# Side-chain changes in a minibinder against a putative Nocardiopsis gamma-glutamylcyclotransferase

The target was a putative gamma-glutamylcyclotransferase, or possibly one domain of it, from an unclassified Nocardiopsis. The site spanned helices, loops and an exposed strand, with aromatic and aliphatic residues bordered by charged ones.

Target sequence: MPAELFVYGSLTVHEVLRSILRREPGTRPGSARGWRVAAVRDRVYPALVAGGKTVHGLVLTDLGPTEWDQLDRFEAPAYDLVEIRLTDGSTAWTYVWGGTPDRISDDDWDRDRFCADELPRYLELTIAWCDSVRSSAPVDEDSP

Starting 72-residue minibinder: VRVRPRRNLTIKDELYAIIKDAFQDAMVAMERERKAANGGDDDKARLTSEEISALPNLMQSLLEAVDKLLDQ

All structures, and the effect of every change on binding, were computed rather than measured. Initially, binder helices 1 and 2 lay against the target helix bearing Arg121, Leu125 and Trp129, while the binder's N-terminal loop paired with the target strand at Leu81 and Glu83. Each variant was made from, and compared with, the best design so far, termed the incumbent.

## V28T

Binder Val28, in helix 1, grazed target Asp42 and Val44. Following V28T, the binder was predicted to bind about as strongly as before, and the incumbent stayed. Threonine remained marginally in contact with Asp42, suggesting that this peripheral position tolerated a polar residue of similar size.

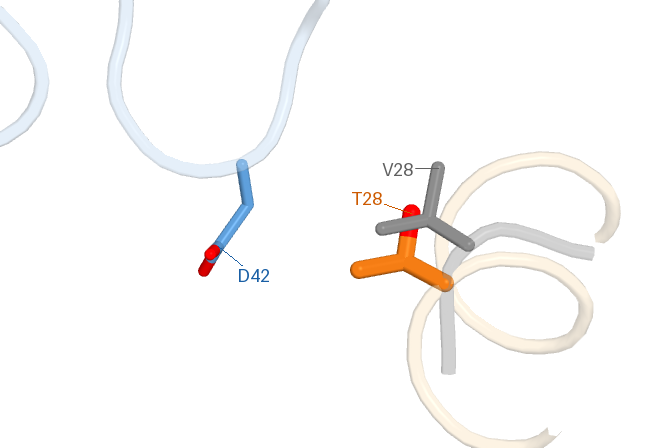
V28T near target Asp42, with the old binder laid onto the new pose (old side chain gray, new orange, target blue). These views use one predicted model apiece and draw its polar contacts as dashes; only those that persist from model to model count as bonds in the text.

## Q24R

Binder Gln24, in helix 1, rested against target Tyr122 and Leu125. Modeling suggested that Q24R loosened binding, and it was discarded. No reliable pose emerged, but a long, charged side chain may have suited this largely hydrophobic patch poorly.

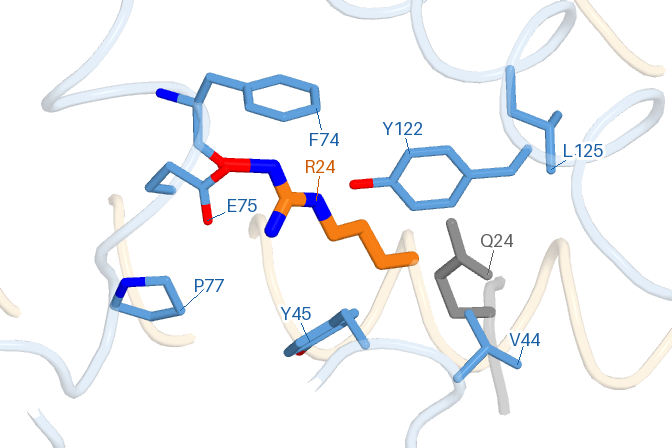
Q24R among target Tyr45, Phe74, Tyr122 and Leu125.

## E31R/R46K/L63N

Binder Glu31 (helix 1) formed a salt bridge with target Arg121 near the like-charged Glu118. Binder Arg46 (loop) paired with target Asp117, and Leu63 (helix 2) contacted target Trp129 and Ser132. Upon these changes, the complex was predicted to form about as readily, leaving the incumbent in place.

In a shifted pose, Arg31 paired with target Glu118, Lys46 hydrogen-bonded to the target Asp117 backbone but approached the positive Arg121, and Asn63 made little contact. Gains and losses may have canceled.

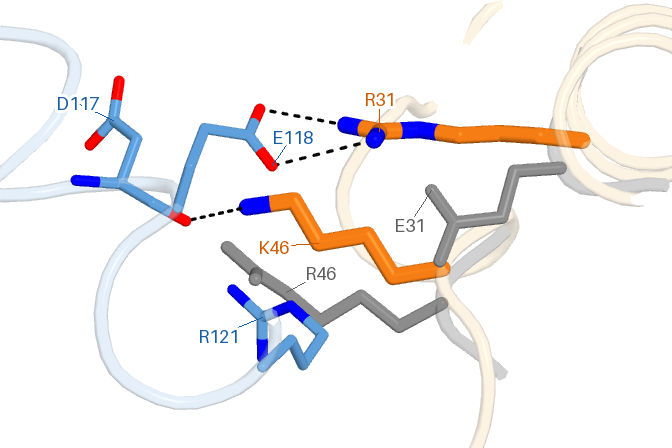
R46K and E31R near target Asp117, Glu118 and Arg121, with the old binder laid onto the new pose.

## M27W/I52Q/P56W

Binder Met27 (helix 1) touched target Arg121 and Leu125. In helix 2, Ile52 touched target Arg121 and Glu124, and Pro56 touched target Glu124 and Leu125. With all three changed, the binder was expected to bind more weakly and was dropped. It could not be placed with confidence. Two tryptophans may have crowded the target helix, although no change was isolated.

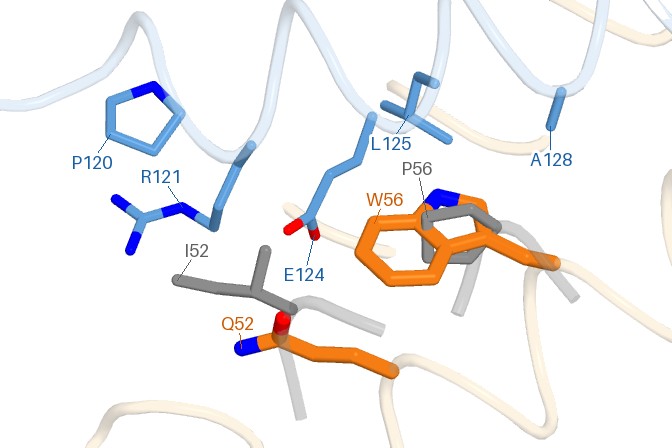
P56W and I52Q beside target Arg121, Glu124 and Leu125.

## R4Y

Binder Arg4, in the N-terminal loop, formed a salt bridge with target Asp72, contacted Leu81 and Trp93, and shared a backbone hydrogen bond with Leu81. The modeled complex suggested that R4Y left binding essentially unchanged, so it was not adopted. Tyrosine kept the Leu81 and Trp93 interactions and reached target Met1 and Pro2, perhaps offsetting the lost salt bridge.

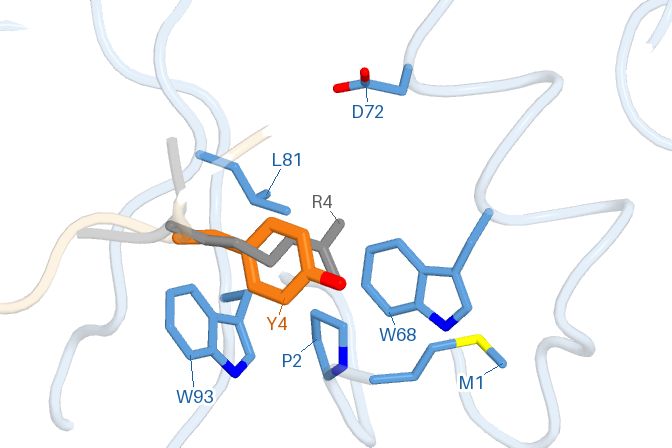
R4Y with target Met1, Pro2, Asp72, Leu81 and Trp93.

## R2H

Binder Arg2, in the same loop, lay against target Trp93 and held Glu83 through a salt bridge and a backbone hydrogen bond. Upon R2H, the modeled complex formed about as readily, and the incumbent remained. His2 had no lasting contact, but the pose shifted and binder Arg7 engaged target Asp72 and Tyr79, possibly compensating.

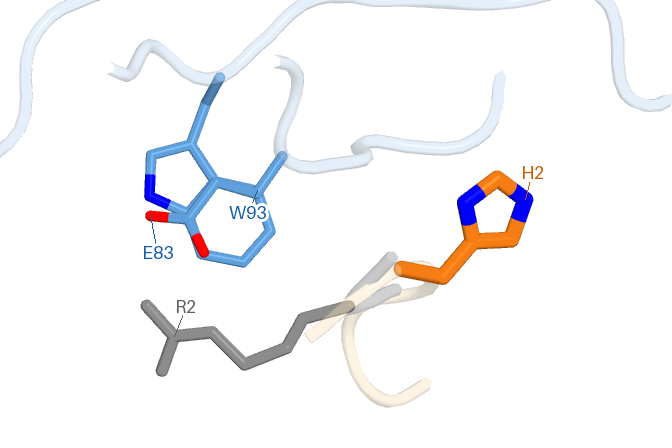
R2H with target Glu83 and Trp93.

## A17K/D21N/Q24L

Along binder helix 1, Ala17 touched target Ala76, Asp21 hydrogen-bonded to target Tyr45, and Gln24 met target Tyr122 and Leu125. Following the three changes, predicted binding was weaker, and none was kept. Without a dependable pose the cause remained uncertain; added bulk at position 17 or lost charge at 21 could have contributed.

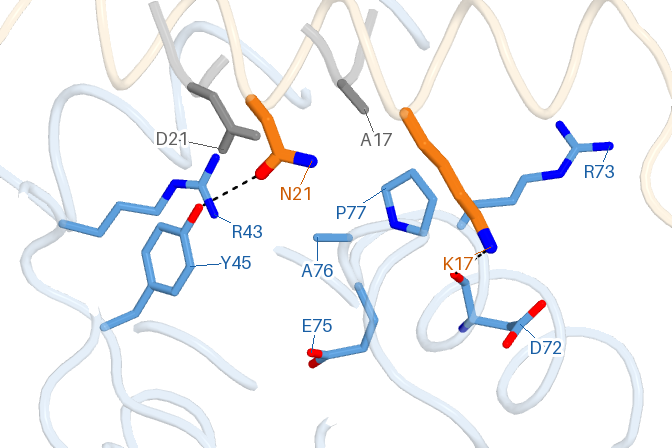
A17K and D21N near target Arg43, Tyr45, Arg73 and Ala76.

## R2E/D13V/E31L

Binder Arg2 and Glu31 formed salt bridges with target Glu83 and Arg121, respectively, while Asp13 (helix 1) brushed target Arg73. Modeling indicated that the combination loosened binding, and the incumbent stayed. The pose was unresolved. Both salt bridges were presumably lost, and Glu2 may have repelled target Glu83.

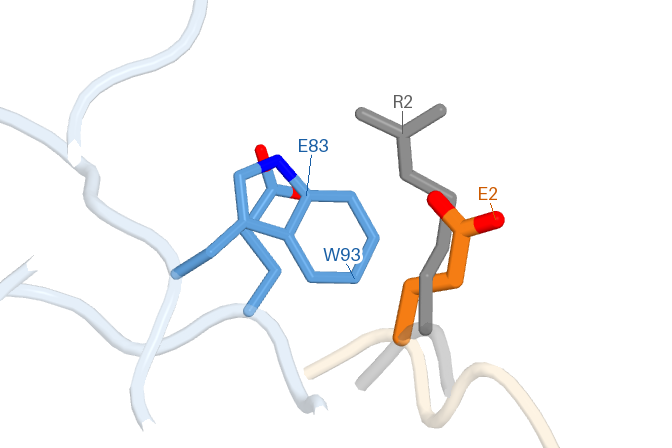
R2E with target Glu83 and Trp93.

## M27Q

Binder Met27, in helix 1, lay against target Arg121 and Leu125. Upon M27Q, the complex was predicted to form far more readily, and this variant became the incumbent.

Glutamine preserved that packing and added a hydrogen bond to the Arg121 backbone. Binder Ser49 and Ser53 also gained hydrogen bonds to Arg121, although binder Asp21 lost its bond to target Tyr45. Similar to methionine in length but ending in an amide, glutamine probably helped secure both helices around this target arginine.

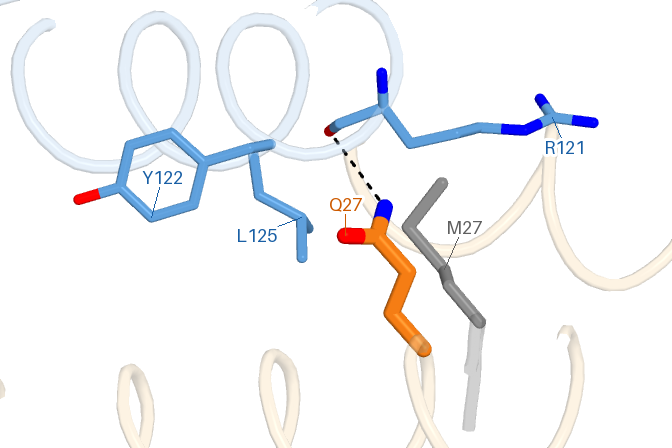
M27Q with target Arg121, Tyr122 and Leu125.

## T10S

Binder Thr10, in the loop before helix 1, had no persistent target contact. Following T10S, the binder was expected to bind about as strongly, and the change was not retained. Serine likewise found no partner, consistent with a conservative change outside the interface.

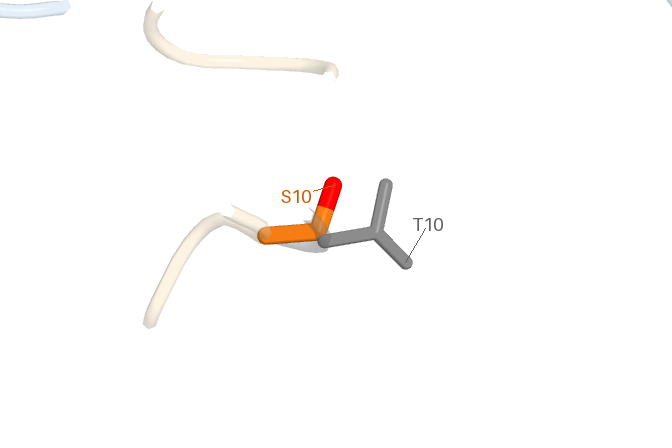
T10S, with no target residue near enough to draw.

## Q24M/D25G/L47P

In the incumbent, binder Gln24 touched target Tyr45, its helix 1 neighbor Asp25 formed a salt bridge with target Arg43, and loop residue Leu47 lacked a stable contact. The modeled complex suggested that these changes tightened binding, and all three were carried forward with M27Q.

Met24 contacted target Tyr45, Tyr122 and Leu125. Gly25 gave up its salt bridge, the backbone of binder Asp21 gained a hydrogen bond to Arg43, and Pro47 stayed unengaged. Flexible, nonpolar methionine plausibly filled the hydrophobic patch better, but its contribution was not separated from the others.

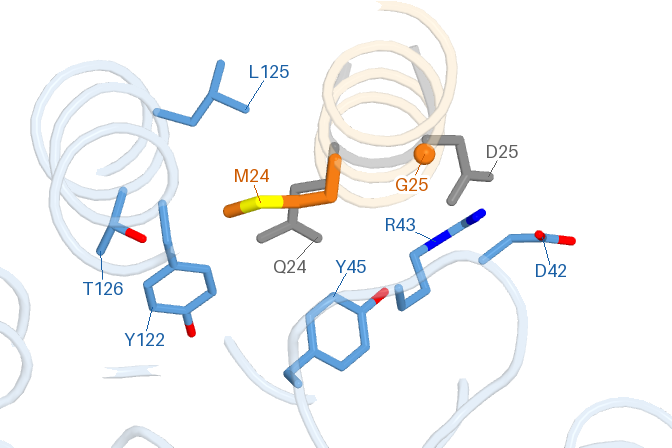
Q24M and D25G with target Arg43, Tyr45, Tyr122 and Leu125.

## R2P

Binder Arg2 now only skimmed target Val82 and Glu83. Upon R2P, the computed complex formed less readily, and the change was rejected. Pro2 grazed target Ala3, while the distant binder residues Ile52 and Ser53 lost contact with target Arg121. Local contacts did not explain the result.

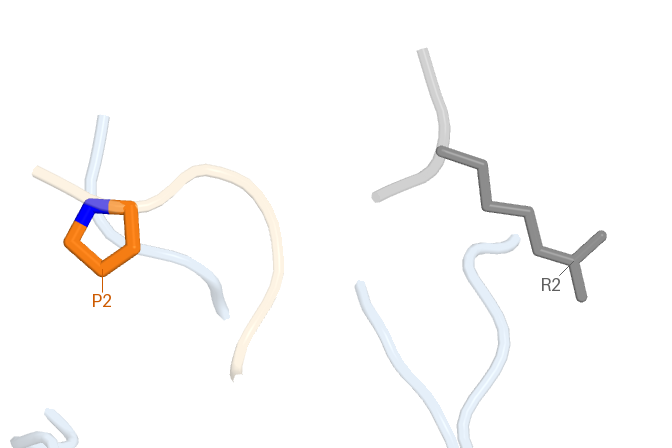
R2P, with the old binder laid onto the new pose and no target residue near enough to draw.

## N8R/K20L/S49P

Binder Asn8 (loop) had no regular partner. Lys20 (helix 1) lay against target Phe74 and Trp129 and hydrogen-bonded to the Phe74 backbone, while Ser49 (helix 2) hydrogen-bonded to target Arg121. Following these changes, the binder was predicted to bind far more weakly and was discarded.

Arg8 remained unengaged, Leu20 kept only the packing, and Pro49 lost hold of Arg121. Neither leucine nor proline offers a side-chain hydrogen bond, which may explain the decline, though their shares were unknown.

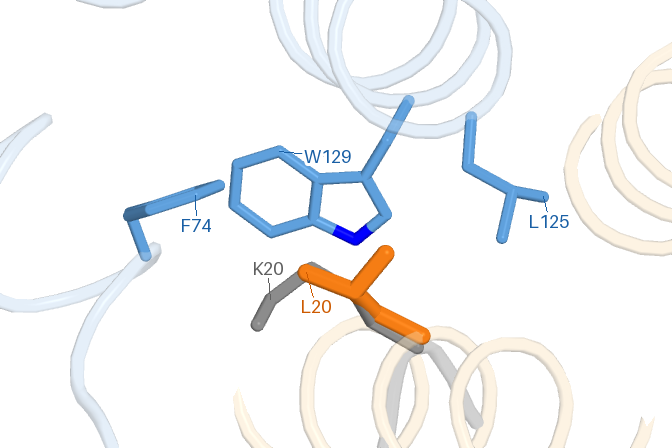
K20L with target Phe74, Leu125 and Trp129.

## K20R/V28F/P56I

Binder Lys20 engaged target Phe74 and Trp129, Val28 touched target Asp42 and Arg43, and Pro56 met target Glu124 and Leu125. Modeling suggested that the combination loosened binding relative to the incumbent, which was retained.

The replacements kept these contacts, and Ile56 also reached target Ala128. However, binder Gln27 and Lys12 lost their hydrogen bonds to the target backbone at Arg121 and Ser136. The larger side chains may have disturbed the seating of the helices.

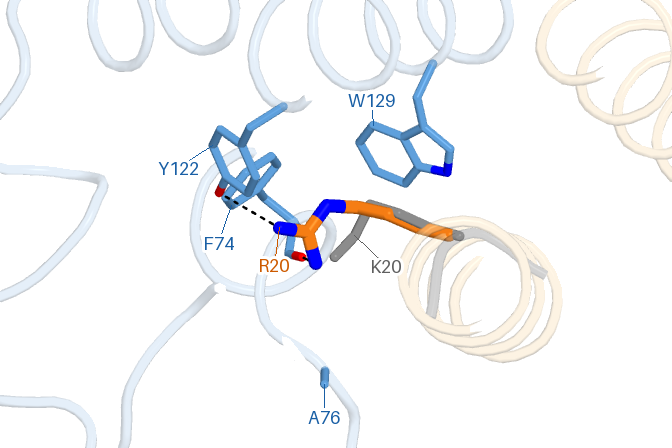
K20R with target Phe74, Ala76, Tyr122 and Trp129.

## I52M

Binder Ile52, in helix 2, rested on target Arg121. Upon I52M, the complex was expected to form less readily, so isoleucine stayed. Methionine touched target Pro120 as well as Arg121, but binder Ser53 lost its hydrogen bond to Arg121. The shorter, branched isoleucine may have better supported that polar network.

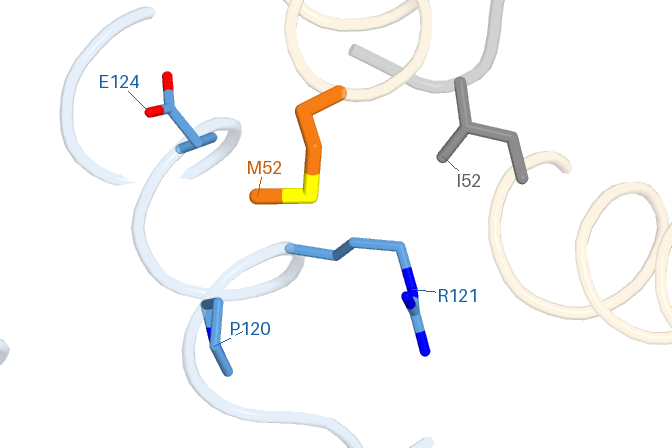
I52M near target Pro120, Arg121 and Glu124, with the old binder laid onto the new pose.

## D21E/F23L/L63Q

Binder Asp21 formed salt bridges with target Arg43 and Arg103 and hydrogen bonds with Arg43 and Tyr45. Binder Phe23, also in helix 1, brushed target Leu125, and Leu63 touched target Ser132. Following these changes, predicted binding was far weaker, and the incumbent stood.

Glu21 and Leu23 reproduced the old contacts, and Gln63 hydrogen-bonded to Ser132, so the changed residues offered no direct explanation. Indirect losses may have mattered: binder Tyr16 disengaged from target Trp129, and binder Ser53 from target Arg121.

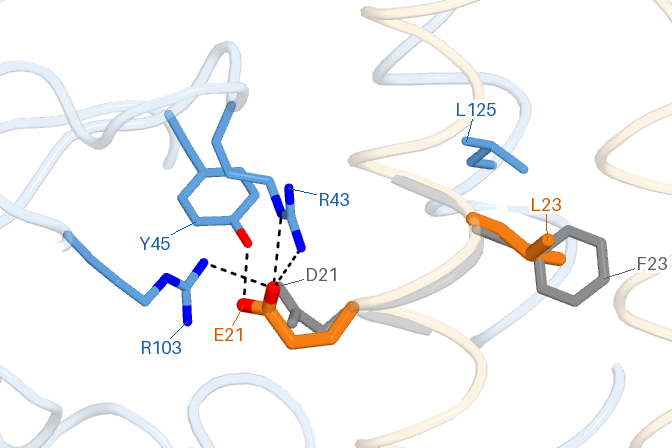
D21E and F23L with target Arg43, Tyr45, Arg103 and Leu125.

## Q24M/D25G/M27Q/L47P and the preferences of the site

The best design overall carried these four changes. It had a confidently modeled interface and was predicted to bind far more strongly than the starting design.

Final sequence: VRVRPRRNLTIKDELYAIIKDAFMGAQVAMERERKAANGGDDDKARPTSEEISALPNLMQSLLEAVDKLLDQ

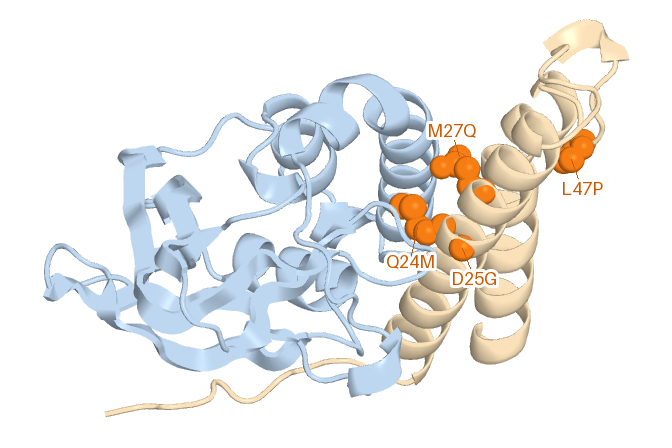
The whole final complex, with the target pale blue, the binder pale orange and side chains differing from the start as orange spheres.

The predictions favored a polar network around target Arg121. Glutamine at binder position 27 had the clearest support, accompanied by hydrogen-bonding Ser49 and Ser53, acidic Glu31 and branched Ile52. They also favored a design with nonpolar packing from binder Met24 onto target Tyr45, Tyr122 and Leu125, and from binder Tyr16 and Met59 onto target Trp129. Binder Lys20 supplied both packing and a hydrogen-bond donor to target Phe74, and Asp21 supplied negative charge to target Arg43 and Arg103, although these roles were not tested singly.

The predictions disfavored arginine at binder position 24, proline at 2 and methionine at 52, as well as combinations that put tryptophans at 27 and 56, enlarged 20, 28 and 56, or removed the donors at 20 and 49. Additional contacts did not improve predicted binding when hydrogen bonds to target Arg121 were lost.